Reshaping a minibinder for a thioesterase

The binder covers a patch of strands, loops and a short helical stretch on a thioesterase from Alphaproteobacteria, where nonpolar side chains lie among several aspartates and an arginine. All structures and binding effects here come from a model, with no experiment behind them.

Target sequence, possibly a single domain: MSEKMVVSPLQRFADFTVSYQGMFYPMETDHMGHANVRYYSRVFNESAYFTFTTVGITPNYMRKNNRGMAAITENYEYKREILPGDLIQVRSCLINFTPKSLHVWAVMIDPCTDEICSINDQICVSLDTIKRKSVPWPKKIFENGRKMIRSRPKIQ

Starting binder, 94 residues: SKLIKEIEAEIAKIKELLKQGPEFVKDPELFAKFLDALRKAAFKYAELADFFHKNKDKMSEEEKREYAEALERLLRQLKEIKRRFKEALDAANQ

Predicted structure:
């Protein structure tokens, strides 16, 4: 059959980082009983922090060097609603890495249906938490980040 | 493969619970078993999809066919399980 023209999200993003997975609980519902904005924000932020570790931006690095991350731009797309009891998995990659910033792209997939639920991207800057201003990455982190960049996926 | 068998085992547990009708969502012990099996099946399916995509260039044509057929079959089962789970949750809210 010609269904091979429909690309599975799980297979399409197999090489991306699995940066979050879990079940949606009712405590984060809107008036309609669906996942609210706080749920998406929490999940994608947790996903982003895990993604940072893939290039060496770890909790230990941040603590030992007085470094932090600040999201300066966030974009969300909502494709399918999420209801209580739904499972989700987030896959992420870096789509840009500059001397002081990075750009994370992430997709939320329902593993029971292999369908995209939501998309997020964030531009985050490296911060010196004592001086409270942006600072360049250490050389090793910058080099790792440059090697990990992928083209931004196109989702209809 | 071992991963396919593991997914099938979790699905079998889910199907056994579904046979009892929707009341399993009201029994804390049965509901916990259902959720555990569902989480394992779904996330192991995602691992299987990853494994297939990452390794298909190293597989024989027979191996590729077998994995593709398994992925299609298992996804159909997961979609049906999700549908019946949502029906059971909706019934419990009555």
């Amino acid at each position: 059959m010609s269904e091979k023209m429909v690309v599975s999200p799980l297979q399409r993003f197999a090489d991306f980082t699995v940066s979050y997975q879990g079940m949606f609980y009712p405590m984060e519902t809107d008036h309609m009983g669906h996942a609210n904005v706080r749920y998406y924000s929490r999940v994608f932020n947790e996903s982003a922090y895990f993604t940072f570790t893939t290039v060496g931006i770890t909790p230990n690095y941040m603590r030992k060097n007085n470094r932090g991350m600040a999201a300066i731009t966030e974009n969300y797309e909502y494709k399918r609603e999420i209801l209580p009891g739904d499972l989700i998995q987030v896959r992420s990659c870096l789509i840009n890495f500059t001397p002081k910033s990075l750009h994370v792209w992430a997709v939320m997939i329902d593993p029971c249906t292999d369908e995209i639920c939501s998309i997020n991207d964030q531009i985050c800057v490296s911060l010196d938490t004592i001086k409270r201003k942006s600072v360049p990455w250490p050389k090793k982190i910058f080099e790792n980040g440059r090697k990990m960049i992928r083209s931004r996926p196109k989702i209809q | 493969s071992k991963l396919i068998k593991e997914i099938e085992a979790e699905i079998a547990k889910i199907k056994e619970l579904l046979k009892q009708g929707p009341e399993f969502v009201k029994d804390p012990e049965l509901f916990a078993k259902f959720l555990d099996a569902l989480r394992k099946a779904a996330f192991k399916y995602a691992e299987l999809a990853d494994f297939f995509h990452k390794n298909k260039d190293k597989m024989s044509e027979e191996e590729k066919r077998e994995y593709a057929e398994a992925l299609e079959r298992l996804l159909r089962q997961l979609k049906e399980i999700k549908r019946r789970f949502k029906e059971a949750l909706d019934a419990a809210n009555q």

The binder's third helix runs from target M23, past L87 and P111, to L10, Q11 and A14. Its fourth helix faces the target's 110–114 segment and the stretch around D86. Each design alters the working design, the best found so far. Swapped positions always belong to the binder, and the residues they touch to the target.

1. The first design swaps F to W at position 52 and K to S at 54, where the old residues rest on target Q11 and A14. The pair is predicted to diminish binding sharply. W52 adds a hydrogen bond to Q11, but S54 has no lasting contact and binder H53 stops packing on Q11, losses that may outweigh the new bond.

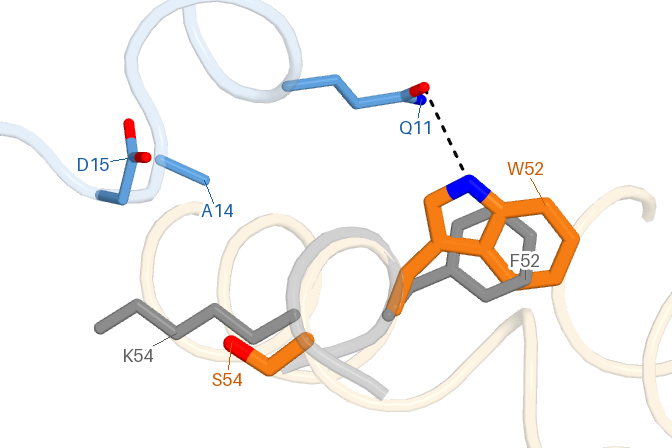
F to W at 52 and K to S at 54 beside Q11, A14 and D15, with old side chains gray, new ones orange and target residues blue. Dashes in these pictures mark polar contacts in a single prediction; the text counts only contacts that most of the models share.

2. Next come A to E at position 49 and H to Y at 53. A49 grazes target L10 and Q11, while H53 packs on Q11 and A14 and hydrogen-bonds to the Q11 backbone. Predicted binding falls steeply, and the model cannot place the binder reliably. Two larger side chains may crowd this corner.

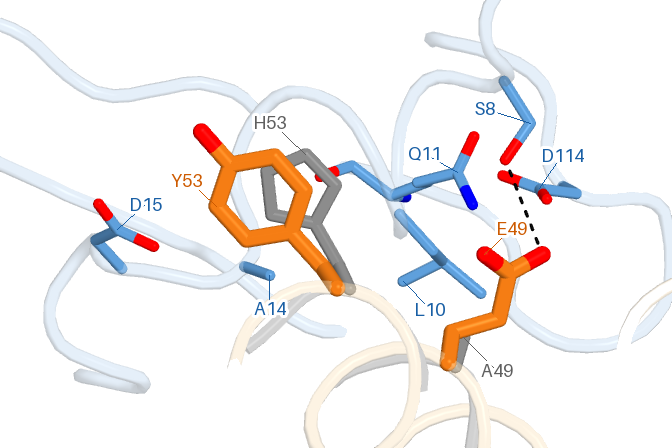
A to E at 49 and H to Y at 53, near target L10, Q11 and A14.

3. R39, lightly touching target M23 and L87, becomes G, and L75, lying against T113 and D114, becomes F. These swaps are predicted to diminish binding greatly. With the pose uncertain, a loosened helix and an ill-fitting ring are both possible causes.

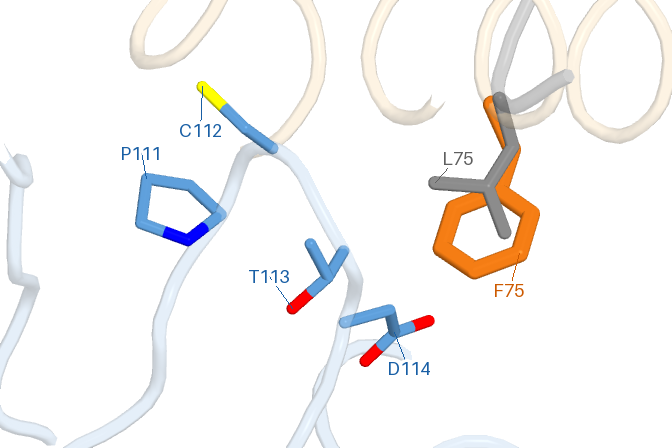
L to F at 75 beside target residues P111 through D114.

4. This design swaps F to D at position 43 and K to F at 82. F43 covers target Q21, G22, L87 and P111, while K82 touches C112 and forms salt bridges with D86 and D110. The model expects far weaker binding and finds no dependable arrangement. Putting charge on a largely nonpolar patch and a ring beside two acids plausibly mismatches both.

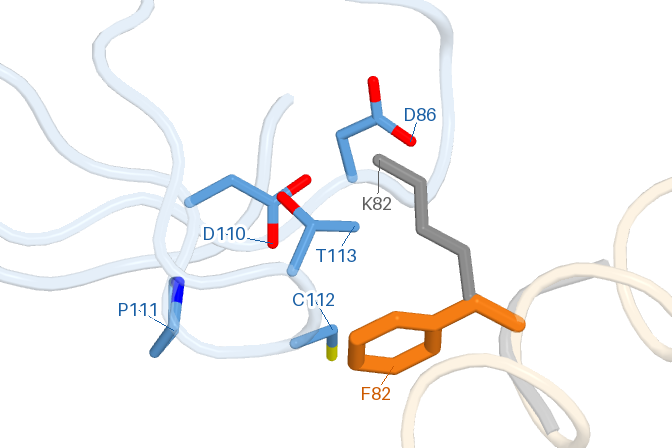
K to F at 82, overlaid on the earlier design's pose, with target D86, D110 and C112.

5. F52, on target Q11, becomes A, and L75, on T113 and D114, becomes S. The combination is predicted to diminish binding severely. No clear binding mode emerges, perhaps because both swaps remove nonpolar bulk.

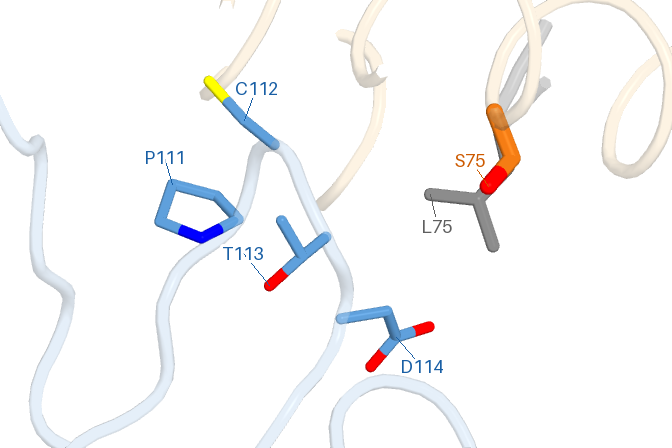
L to S at 75, facing target C112, T113 and D114.

6. The swaps are L to M at position 35, which contacts target M23, and K to H at 82, which pairs with D86 and D110. A large loss of binding is predicted. M35 still meets M23, and H82 hydrogen-bonds to D86 and touches C112 and T113. Both salt bridges vanish, however, and binder F43 leaves G22 and L87. A mostly neutral histidine probably serves these acids less well than lysine.

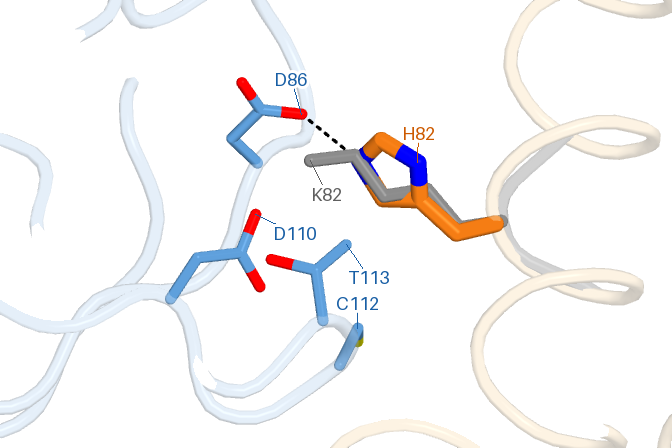
K to H at 82 among target D86, D110, C112 and T113.

7. Two lysines change, K to L at position 54 and K to E at 79, where they touch target A14 and T113. This is predicted to diminish binding strongly. Both contacts survive and L54 also reaches D15, so packing does not explain the drop. Losing positive charge near an acidic surface might.

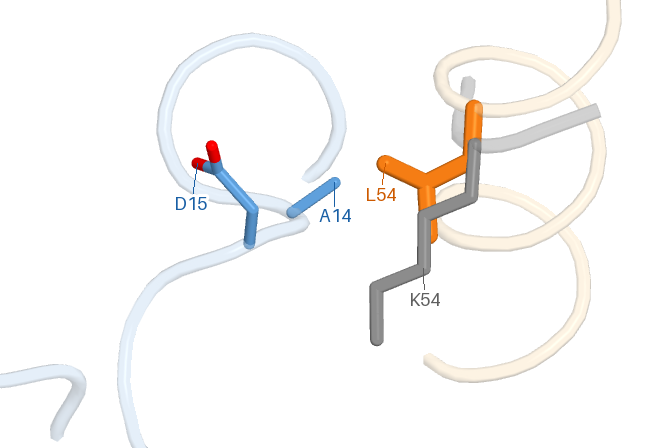
K to L at 54 next to target A14 and D15.

8. L78, resting on target C112, becomes V, and L89, skimming P84, becomes Q. Computed binding is much poorer, and the binder's placement is unresolved. Valine is shorter and less suited to helices, though the polar glutamine could also be responsible.

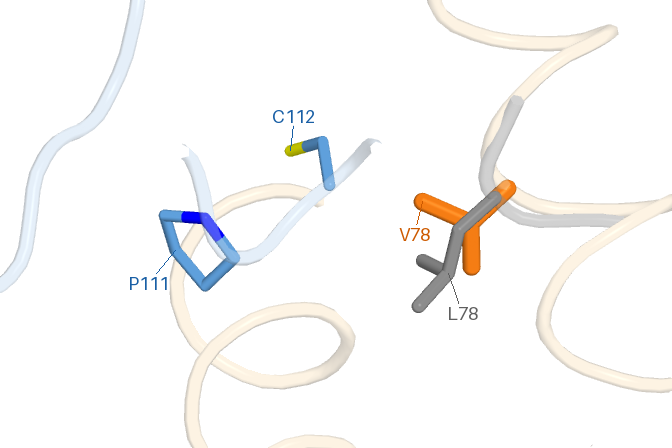
L to V at 78 with target P111 and C112.

9. Here the swaps are L to F at position 35, against target M23, and L to Q at 71, just within reach of Q11. They are predicted to diminish binding. F35 keeps M23 and adds G85, and Q71 hydrogen-bonds to Q11, gains that leave the decline unexplained.

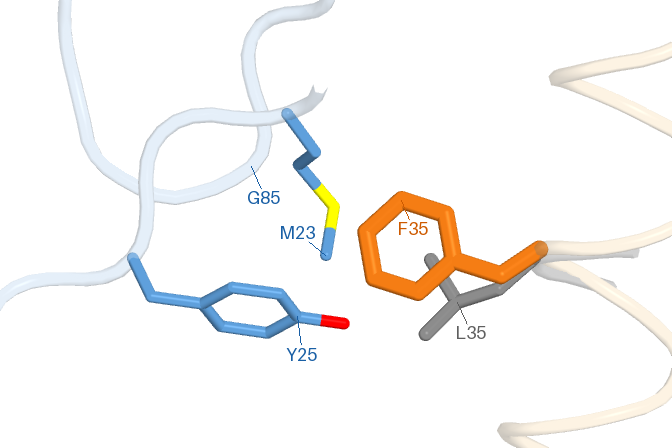
L to F at 35 near target M23, Y25 and G85.

10. A single swap, H to D at position 53, replaces the side chain that bonds to the backbone of target Q11. It is predicted to diminish binding substantially. D53 still touches Q11 and A14 but lacks the hydrogen bond. Its negative charge may be unwelcome near target D15 and the binder's own D50.

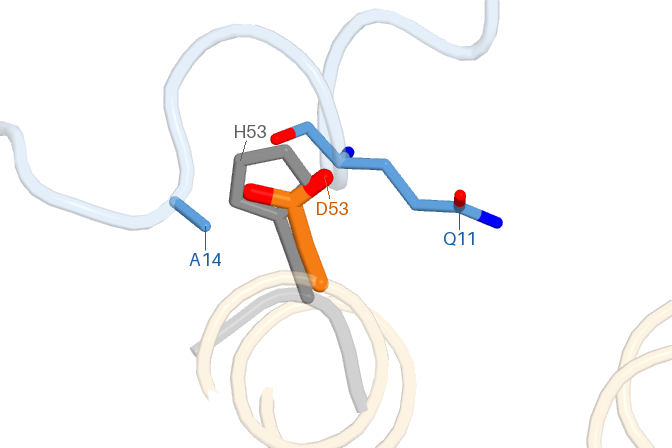
H to D at 53 against target Q11 and A14.

11. L75, on target T113 and D114, becomes A. K86, which bonds to the P84 backbone and forms a salt bridge with target D86, becomes V. Predicted binding drops a long way. A75 only brushes C112 and V86 packs on L83. New contacts elsewhere, including a hydrogen bond from binder Y45 to D114, apparently fail to compensate.

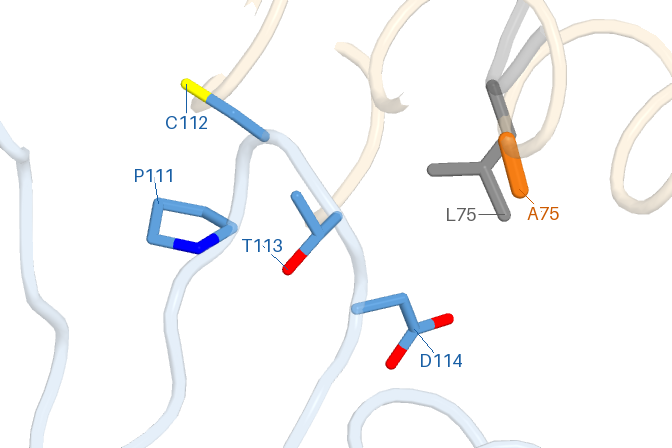
L to A at 75 opposite target C112, T113 and D114.

12. This design swaps D to Y at position 50 and L to V at 75. D50 touches target A14 and pairs with R91, while L75 covers T113 and D114. The swaps are predicted to diminish binding heavily, leaving the pose in doubt. Tyrosine cannot form the salt bridge, and valine may reach too short.

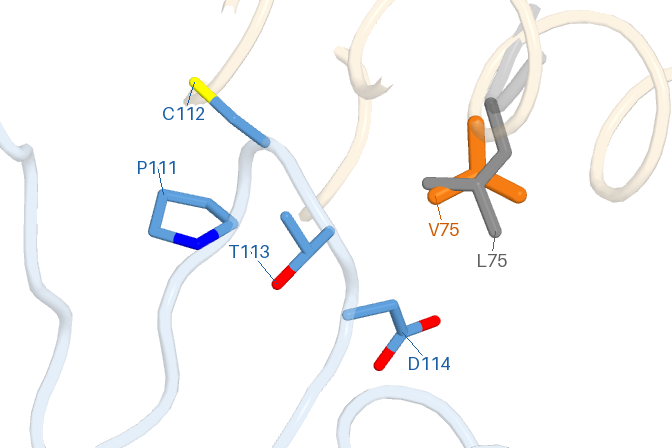
L to V at 75 alongside target residues P111 through D114.

13. L38, at the fringe of target L87 and C112, becomes I, and F85, lying on target G85, becomes L. The model expects weaker binding. I38 settles on C112, but L85 loses steady contact. A flat ring may cover the backbone at glycine better than leucine can.

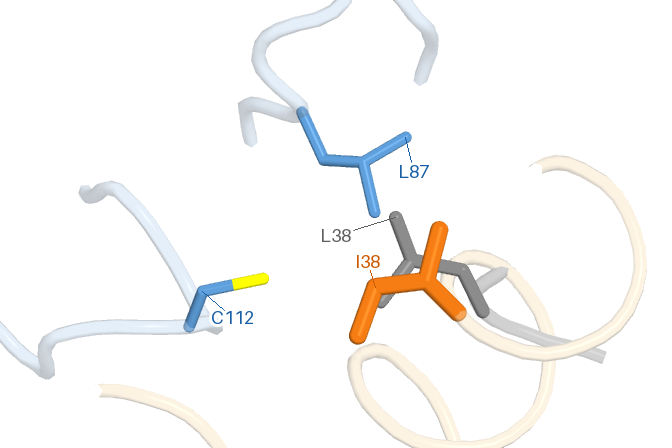
L to I at 38 with target L87 and C112.

14. The swaps are R to Y at position 39, which grazes target M23 and L87, and K to S at 79, which touches T113. They are predicted to leave binding about the same. Y39 packs on L87, and the S79 backbone hydrogen-bonds to that of C112, so gains and losses may balance. The starting sequence remains the working design.

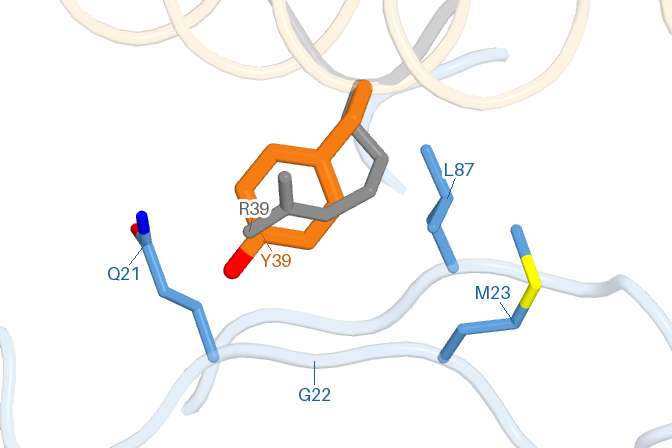
R to Y at 39 near target M23 and L87.

15. F43, spanning target Q21, G22, L87 and P111, becomes N, and Y45, on L10, becomes F. This is predicted to diminish binding drastically, and no trustworthy complex forms in the model. Losing the ring at 43 seems the likelier cause, though the missing hydroxyl at 45 may contribute.

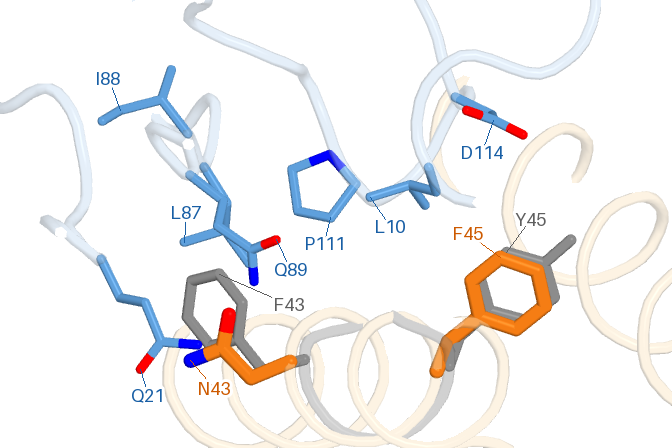
F to N at 43 and Y to F at 45, with target L10, Q21, L87 and P111.

16. The sole swap is A to G at position 42, whose methyl group presses on target P111. It is predicted to boost binding, and this becomes the working design. G42 only skims L87, P111 and C112. Glycine usually destabilizes a helix, but removing the methyl may let this one sit more comfortably against the proline.

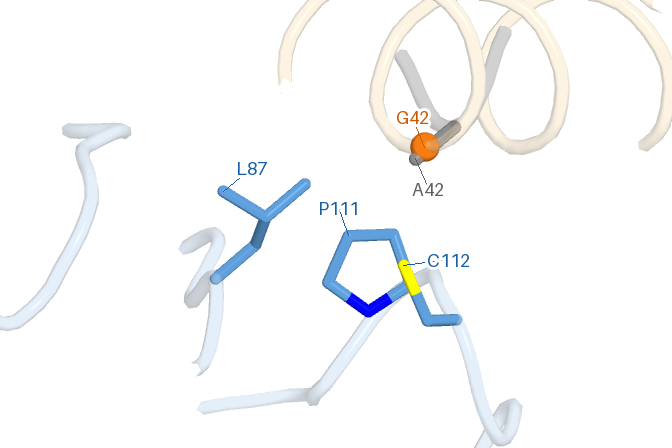
A to G at 42 facing target L87, P111 and C112.

17. With G42 in place, F to L at position 43 changes the residue covering target Q21, G22, L87 and P111. This is predicted to diminish binding sharply, and the model no longer settles on a pose. Since leucine is also nonpolar, the ring's size and shape probably matter.

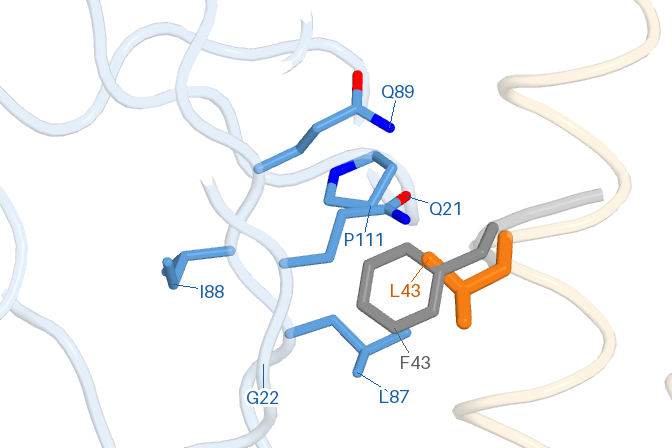
F to L at 43 among target Q21, G22, L87 and P111.

18. The swaps are H to A at position 53, which bonds to target Q11 and touches A14, and K to H at 86, which in the working design only grazes L83. Together they are predicted to boost binding, and both are kept. A53 retains packing on Q11, while H86 packs on L83 and hydrogen-bonds to target D86. Neither swap can be credited alone, but the hydrogen bond at 53 appears dispensable.

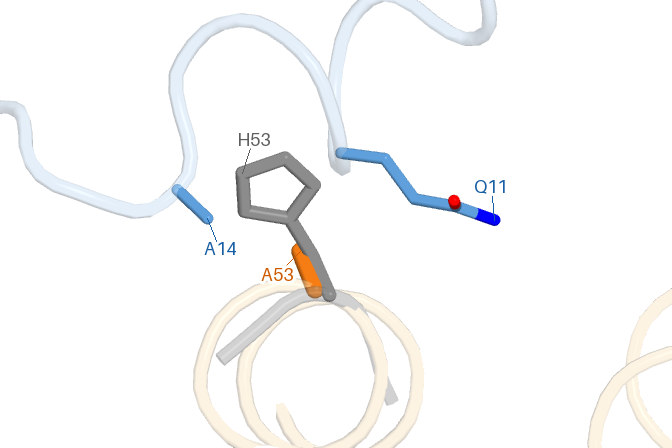
H to A at 53 beside target Q11 and A14.

The best design overall carries G42, A53 and H86. It is predicted to bind far better than the start, with a confidently modelled interface.

Final binder: SKLIKEIEAEIAKIKELLKQGPEFVKDPELFAKFLDALRKAGFKYAELADFFAKNKDKMSEEEKREYAEALERLLRQLKEIKRRFHEALDAANQ

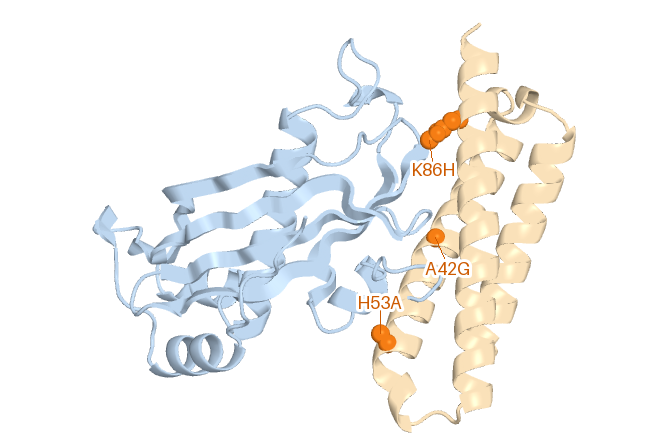
The final complex, with the target pale blue, the binder pale orange and side chains that differ from the start as orange spheres.

For this target, the predictions favor phenylalanine at binder position 43, over target Q21, G22, L87 and P111, with glycine beside it at 42. They also favor alanine at 53 against Q11, combined with histidine at 86 against target L83 and D86.

Support for the other positions is less direct, because they changed only in pairs. The predictions favor keeping binder K82 opposite target D86 and D110, and binder D50 opposite R91. They also favor leucines at 35, 75 and 78, aromatic rings at 45, 52 and 85, and lysine at 54 to maintain the surrounding packing.

The swaps to avoid, according to the model, are smaller or polar residues at 43, aspartate at 53, and those that break the salt bridges at 50 and 82. Extra contacts or hydrogen bonds alone are a poor guide to predicted binding on this surface.